# Designing a minibinder against VapC

The target is the tRNA(fMet)-specific endonuclease VapC from Bacteroidota.

Target sequence: MNLLLDTNILIYLIKDPSSQLLENVINPNKENILVSVISIGELKSIALQNNWGVRKLQTVETVLDKVSIVEVSESLINTYAEIDAFSQRRNPSYTDYPFSTPRNMGKNDLWIASTAALLGLKVVTTDADFNHLHQIFIEVQTVKPDLFRS

Starting binder: MKRIKLDGELVQTIQKYFKSGYDKFKKLVDKAKKSGKGSYKSLKKIMKKSLKNIKKYFKKKLKNPEDWELFKLMLKRLIRRFKNLLKKFKKKK

Predicted structure:
């Protein structure tokens, strides 16, 4: 299954560009790696806020050369609405929910999840924000931060 | 740096076709559940034929390799949705 890296995973790869974690933990089956333009926007903002130097910016380019970038478009709108309504427990197409409390997902996370759902991607993430969508809209792989050895 | 463009017209066309196929199959599964006279094996056969027909239709229509790759990515979700309908049918039996 092809992978969609969330923003935090992308940042970890840039801060510690060891290919061992990428090759052995994140992508052991050598699937295609995709990143949403949303995550690239967040990454570039973080680089500016932290005044990243030439070496780190070169690492960004090296990492981005290894991924495919998915653009945001109107084609994601219906999927976005389905996921958000489902997360709020108010999607009429669903009678059973694997969670009891409605979730107001972050807007960037909604776009990322919508991209993964439309294209049948596995979201690789460090947090629980996508877990309620697992095996319903997307596949989710959660990677614990202690695996990044930083 | 490879870019994946989400052509809105193409995506909407594919989504419409997938929705139609999903709704038809869901009706068949629901009818089999209500009557008590369906088999998992026969529904699975119908699912496989429906997916094969969808692939064949778009393979003829989509001459651009990029459009075909986009279709194949989107098809993965439809396959998952069809399998989930069969899973729910089997668990109730």
């Amino acid at each position: 299954m092809n992978l969609l890296l969330d923003t935090n995973i992308l940042i970890y790869l840039i801060k510690d560009p060891s290919s061992q974690l990428l090759e052995n933990v994140i992508n052991p089956n050598k699937e295609n790696i995709l990143v949403s333009v949303i995550s690239i926007g967040e990454l570039k903002s973080i680089a500016l806020q932290n005044n990243w130097g030439v070496r780190k910016l070169q690492t960004v380019e090296t990492v981005l050369d290894k991924v495919s970038i998915v653009e945001v478009s109107e084609s994601l709108i219906n999927t976005y609405a389905e996921i958000d309504a489902f997360s709020q427990r108010r999607n009429p197409s669903y009678t059973d929910y694997p969670f009891s409390t409605p979730r107001n997902m972050g807007k960037n996370d909604l776009w990322i999840a919508s991209t993964a759902a439309l294209l049948g991607l596995k979201v690789v993430t460090t947090d629980a924000d996508f877990n309620h969508l697992h095996q319903i809209f997307i596949e989710v792989q959660t990677v614990k931060p202690d695996l990044f050895r930083s | 740096m490879k870019r994946i463009k989400l052509d809105g017209e193409l995506v909407q066309t594919i989504q419409k076709y997938f929705k139609s196929g999903y709704d038809k199959f869901k009706k068949l599964v629901d009818k089999a559940k209500k009557s008590g006279k369906g088999s998992y094996k026969s529904l699975k056969k119908i699912m496989k034929k429906s997916l094969k027909n969808i692939k064949k239709y778009f393979k003829k229509k989509l001459k651009n390799p990029e459009d075909w790759e986009l279709f194949k990515l989107m098809l993965k979700r439809l396959i998952r949705r069809f399998k989930n309908l069969l899973k729910k049918f089997k668990k109730k039996k």

Nothing here was measured: every structure and outcome is a computational prediction.

## L6H + V11I

What do L6H in the binder's N-terminal loop and V11I in helix 1 do? The candidate is predicted to bind worse than the starting design. L6 originally rests against the target's V70, L76, L118 and L119, and V11 against its S75 and L118. Polar histidine may suit that greasy patch poorly, but the candidate has no reliable pose to test the idea.

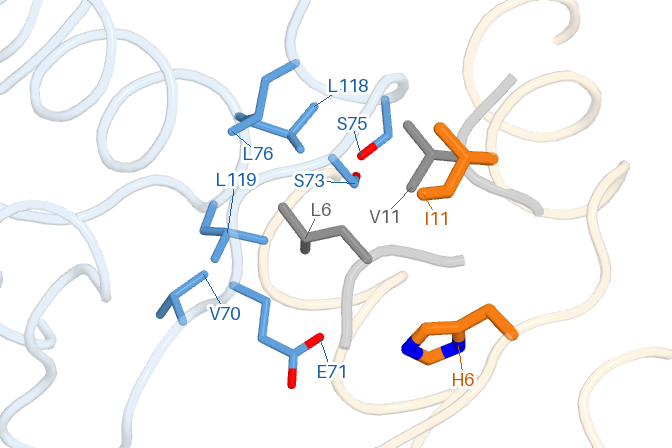
L6H + V11I laid onto the earlier pose near target V70, L76 and L118, with old side chains gray, new ones orange and target residues blue. Here and below, any dashes link polar atoms that lie close in one sampled model; some don't hold up in repeat predictions, and the text doesn't count them.

## R77G

What if R77G removes a side chain from helix 3? The result is a large predicted gain. Arginine lay against target F137, whereas glycine only grazes target A117 through G120. Binder Q15 gains a hydrogen bond to the target's S75 backbone, and binder R81 a salt bridge to target E82, although V11 loses its packing. Removing bulk probably lets the helix settle more favorably. This becomes the working design.

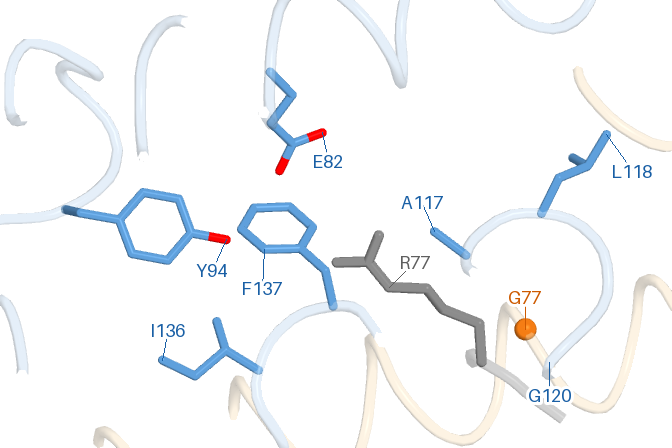
R77G near target A117, L118, G120 and F137.

## R80K

Can lysine replace arginine in helix 3? R80K is expected to be a much weaker binder. Arginine packs against target F137 and forms a salt bridge with target E139. Lysine touches the target's M1 and E139 but makes neither original interaction, suggesting that charge alone cannot replace arginine's reach and flat tip.

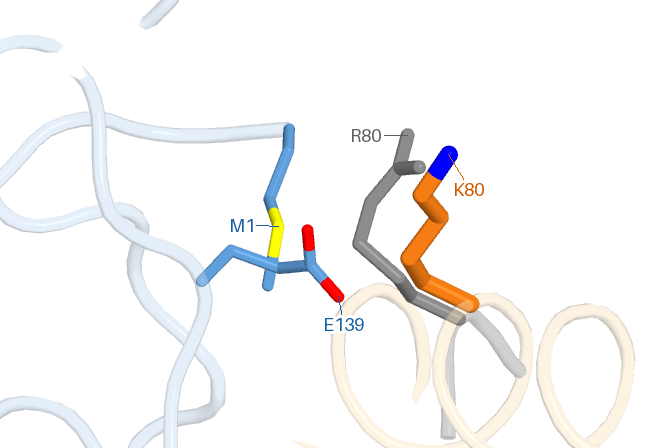
R80K beside target M1 and E139, with the old binder laid onto the new pose.

## L6V + V11L

How does the hydrophobic exchange L6V + V11L fare? It brings a large predicted loss. Valine keeps the backbone hydrogen bonds to target S73 and S75, but trades contact with target V70 for L119. Position 11, already marginal, makes no lasting contact, and the binder's R81 salt bridge disappears. Valine may be too short, though either mutation could be responsible.

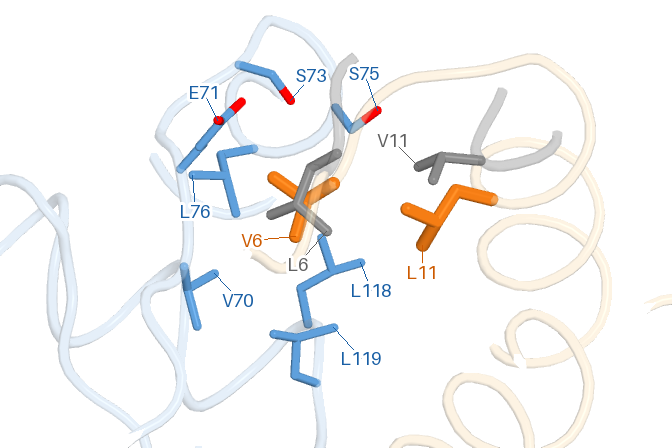
L6V + V11L near target V70, S75, L76 and L119.

## Q15E + L70Y

And Q15E in helix 1 with L70Y in helix 3? The pair is predicted to bind worse. Glutamate still touches target L118 but loses glutamine's hydrogen bond to the target's S75 backbone, plausibly because it has no amide to donate one. Tyrosine gives up L70's faint contact with target L119, and binder R80 and R81 lose their salt bridges.

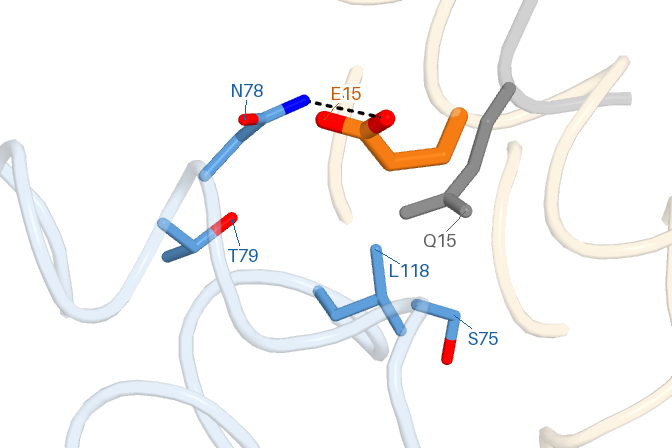
Q15E near target S75 and L118.

## K76A + N84F

What comes of K76A + N84F, both in helix 3? This candidate yields a predicted gain. Position 76 hardly reaches the target before or after. N84 touched only target I136, whereas phenylalanine spreads across target Q135 through E139, and binder Y22 and K26 now meet target Y94. Burying the ring is the likely benefit, though it is not tested alone. Both mutations join the working design.

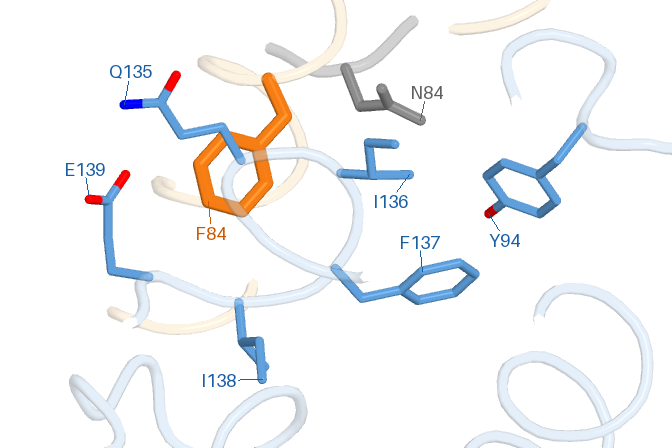
N84F beside target Q135 through E139.

## I4S

Does the N-terminal loop tolerate I4S? The model predicts a large loss. Isoleucine packs against target L34 and V70 while its backbone pairs with target I69 and E71, like an added strand. Serine keeps only the I69 hydrogen bond, and the binder shifts, losing helix 1's hydrogen bonds to target S93 and Y94. The hydrophobic side chain appears to anchor the pairing.

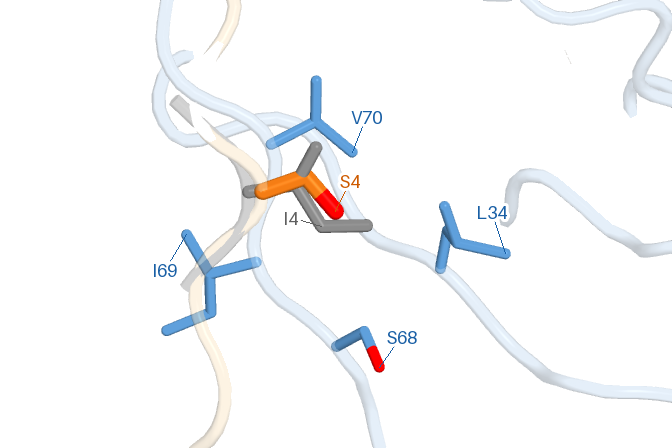
I4S near target L34, I69 and V70.

## L73Q + R80Y

Where does L73Q + R80Y in helix 3 lead? Predicted binding is about unchanged. Glutamine turns a glancing contact into hydrogen bonds with target N2 and the L119 backbone. R80 by now packs only against the target's M1, and tyrosine adds packing and hydrogen bonds around target Q135, I138 and E139. Binder Y22 and K26, however, lose their hold on target S93 and Y94, perhaps cancelling the benefit. Neither mutation is kept.

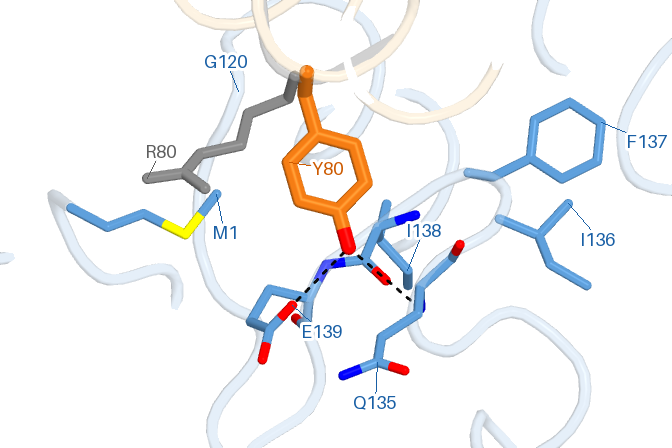
R80Y near target M1, Q135, I138 and E139.

## L6F + K87H

How about L6F in the loop and K87H in helix 3? The candidate is expected to be a weaker binder. Phenylalanine retains leucine's contacts and adds packing on target S75. Histidine only brushes target Q135, where lysine both packed and hydrogen-bonded. Either that lost contact or an awkward fit of the ring at position 6 could explain the result.

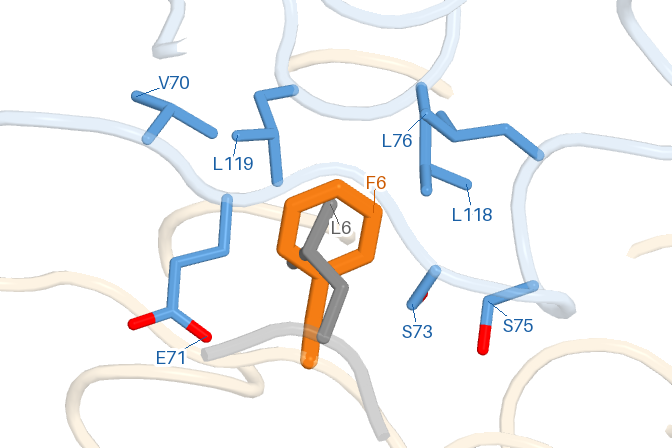
L6F among target V70, S75, L76 and L118.

## I4G + F84Q

What follows from I4G + F84Q? Binding is predicted to be far worse, and no dependable pose emerges. The mutations remove the isoleucine lying on target L34 and V70 and the ring covering target Q135 through E139. Losing hydrophobic packing at both sites is a plausible cause, but their shares cannot be separated.

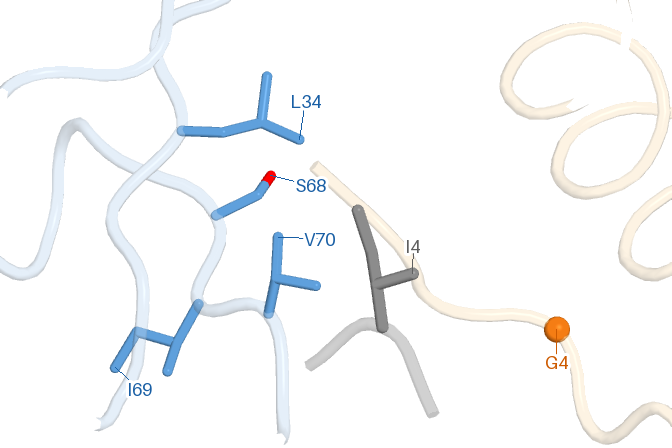
I4G laid onto the earlier pose near target L34, I69 and V70.

## Q15F

Would an aromatic ring serve in helix 1? Q15F gives a predicted loss. Like glutamate earlier, phenylalanine keeps the contact with target L118 but loses the packing and hydrogen bond at target S75. Both results suggest that this position needs a hydrogen-bond donor.

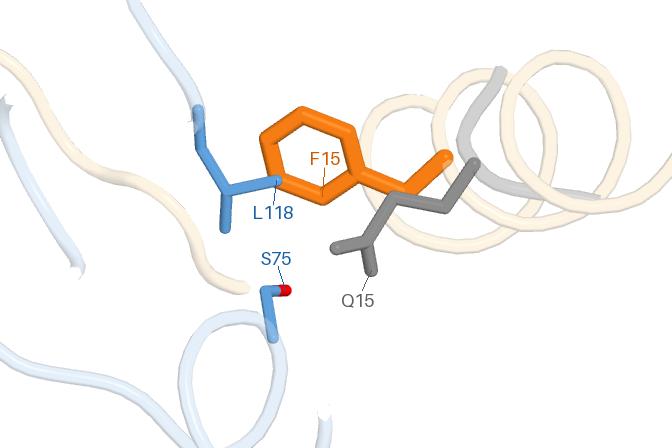
Q15F beside target S75 and L118.

## L73F + K87I

What happens with L73F + K87I in helix 3? The candidate is predicted to bind better. Where leucine only skimmed the surface, phenylalanine nestles against target N2, L34, L119 and L121. Isoleucine keeps the packing on target Q135 without lysine's hydrogen bond, while binder K88 trades a salt bridge to target D96 for packing on Y97. Filling the mostly hydrophobic site at 73 probably helps, though the mutations arrive together. Both enter the working design.

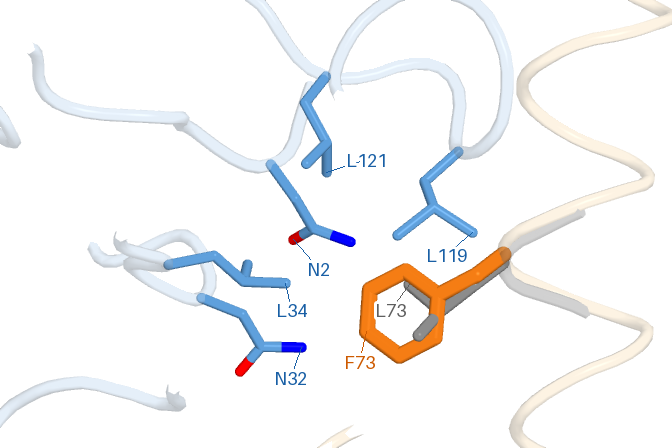
L73F among target N2, L34, L119 and L121.

## D7N + G77Y

What is the effect of D7N in the loop with G77Y in helix 3? It is a large predicted loss. Position 7 merely shifts a faint contact from target S73 to S75. Tyrosine presses on target A117 and F137, while binder R3 and I4 lose their salt bridge and backbone bond to target E71. Together with R77G, this suggests that bulk at 77 disturbs the binder's seating, although D7N may contribute.

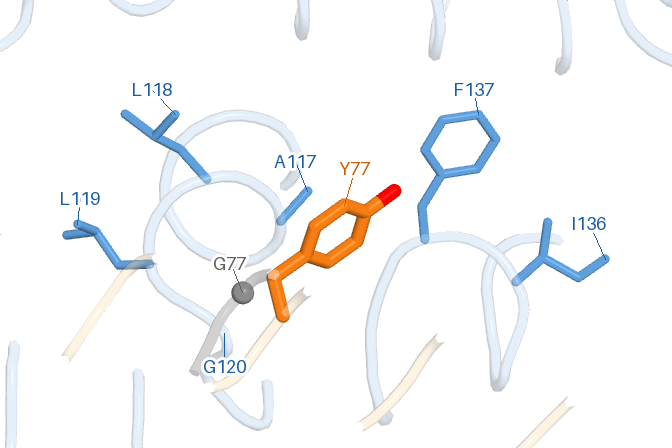
G77Y near target A117 and F137.

## M1L

Does M1L at the binder's tip matter? Predicted binding stays about level. Methionine's packing on target L64 and I69 gives way to a backbone hydrogen bond with target S68, and binder I4 loses contact with target L34. The terminus seems able to rearrange cheaply, and the working design stands.

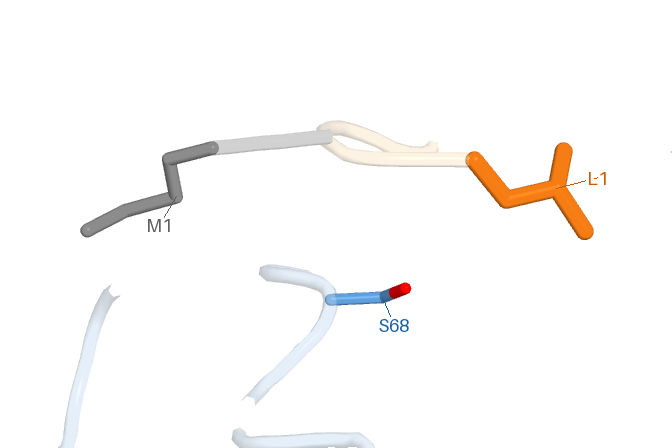
M1L near target S68, with the old binder laid onto the new pose.

## M1G

And if M1G removes that side chain altogether? Again, no real change is predicted. Glycine gives up the same packing and pairs with the backbone of target D65, so methionine appears dispensable. The mutation is not carried forward.

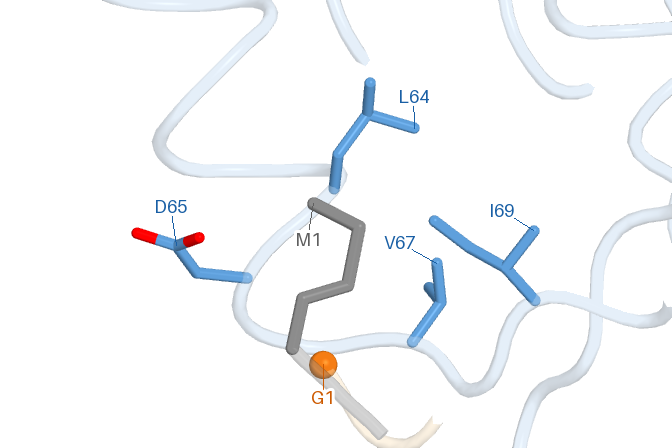
M1G near target L64, D65 and I69.

## Y22L + K88M

How does Y22L in helix 1 fare with K88M in helix 3? The candidate is expected to bind about as well as the working design, which is retained. Leucine loses tyrosine's hydrogen bond to target Y94, and methionine keeps contact with target Y97 but not D96. Neither lost interaction seems essential here.

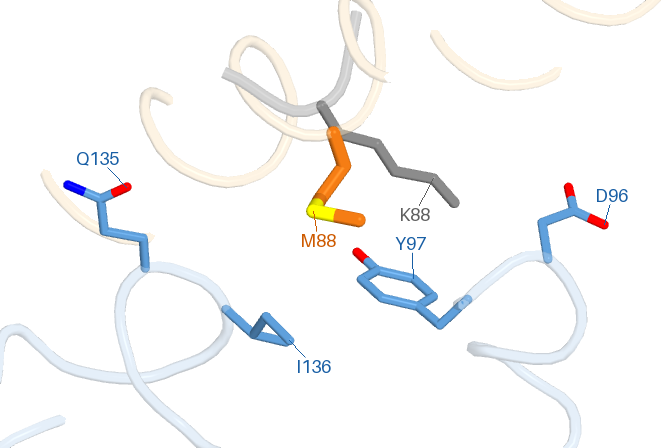
K88M near target D96 and Y97.

## What this target wants

The best design carries L73F + K76A + R77G + N84F + K87I and is predicted to bind far better than the start, with a confidently modelled interface.

Final sequence: MKRIKLDGELVQTIQKYFKSGYDKFKKLVDKAKKSGKGSYKSLKKIMKKSLKNIKKYFKKKLKNPEDWELFKFMLAGLIRRFKFLLIKFKKKK

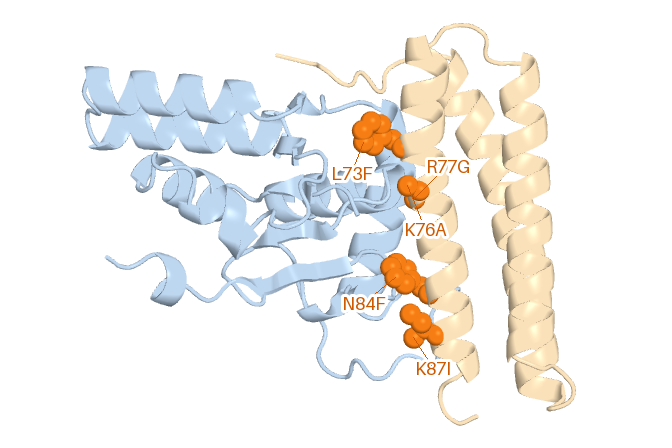
The final complex, with the target pale blue, the binder pale orange and side chains that differ from the start as orange spheres.

The predictions favor an N-terminal binder segment that pairs with the backbone of target I69 and E71, anchored by hydrophobic I4 against target L34 and V70. Leucine remains the choice at binder position 6, though its replacements were only tried in pairs. Helix 1 favors a donor such as Q15 for the target's S75 backbone.

In helix 3, the predictions favor glycine at 77 and aromatic rings at 73 and 84, facing target L34, L119 and L121 and target Q135 through E139, respectively. Support for each ring comes from paired mutations. Binder positions 1, 22 and 88 look tolerant.

Avoid a small polar residue at 4, loss of the donor at 15, bulk at 77 and lysine at 80. Additional local contacts do not reliably improve predicted binding when the rest of the interface loosens.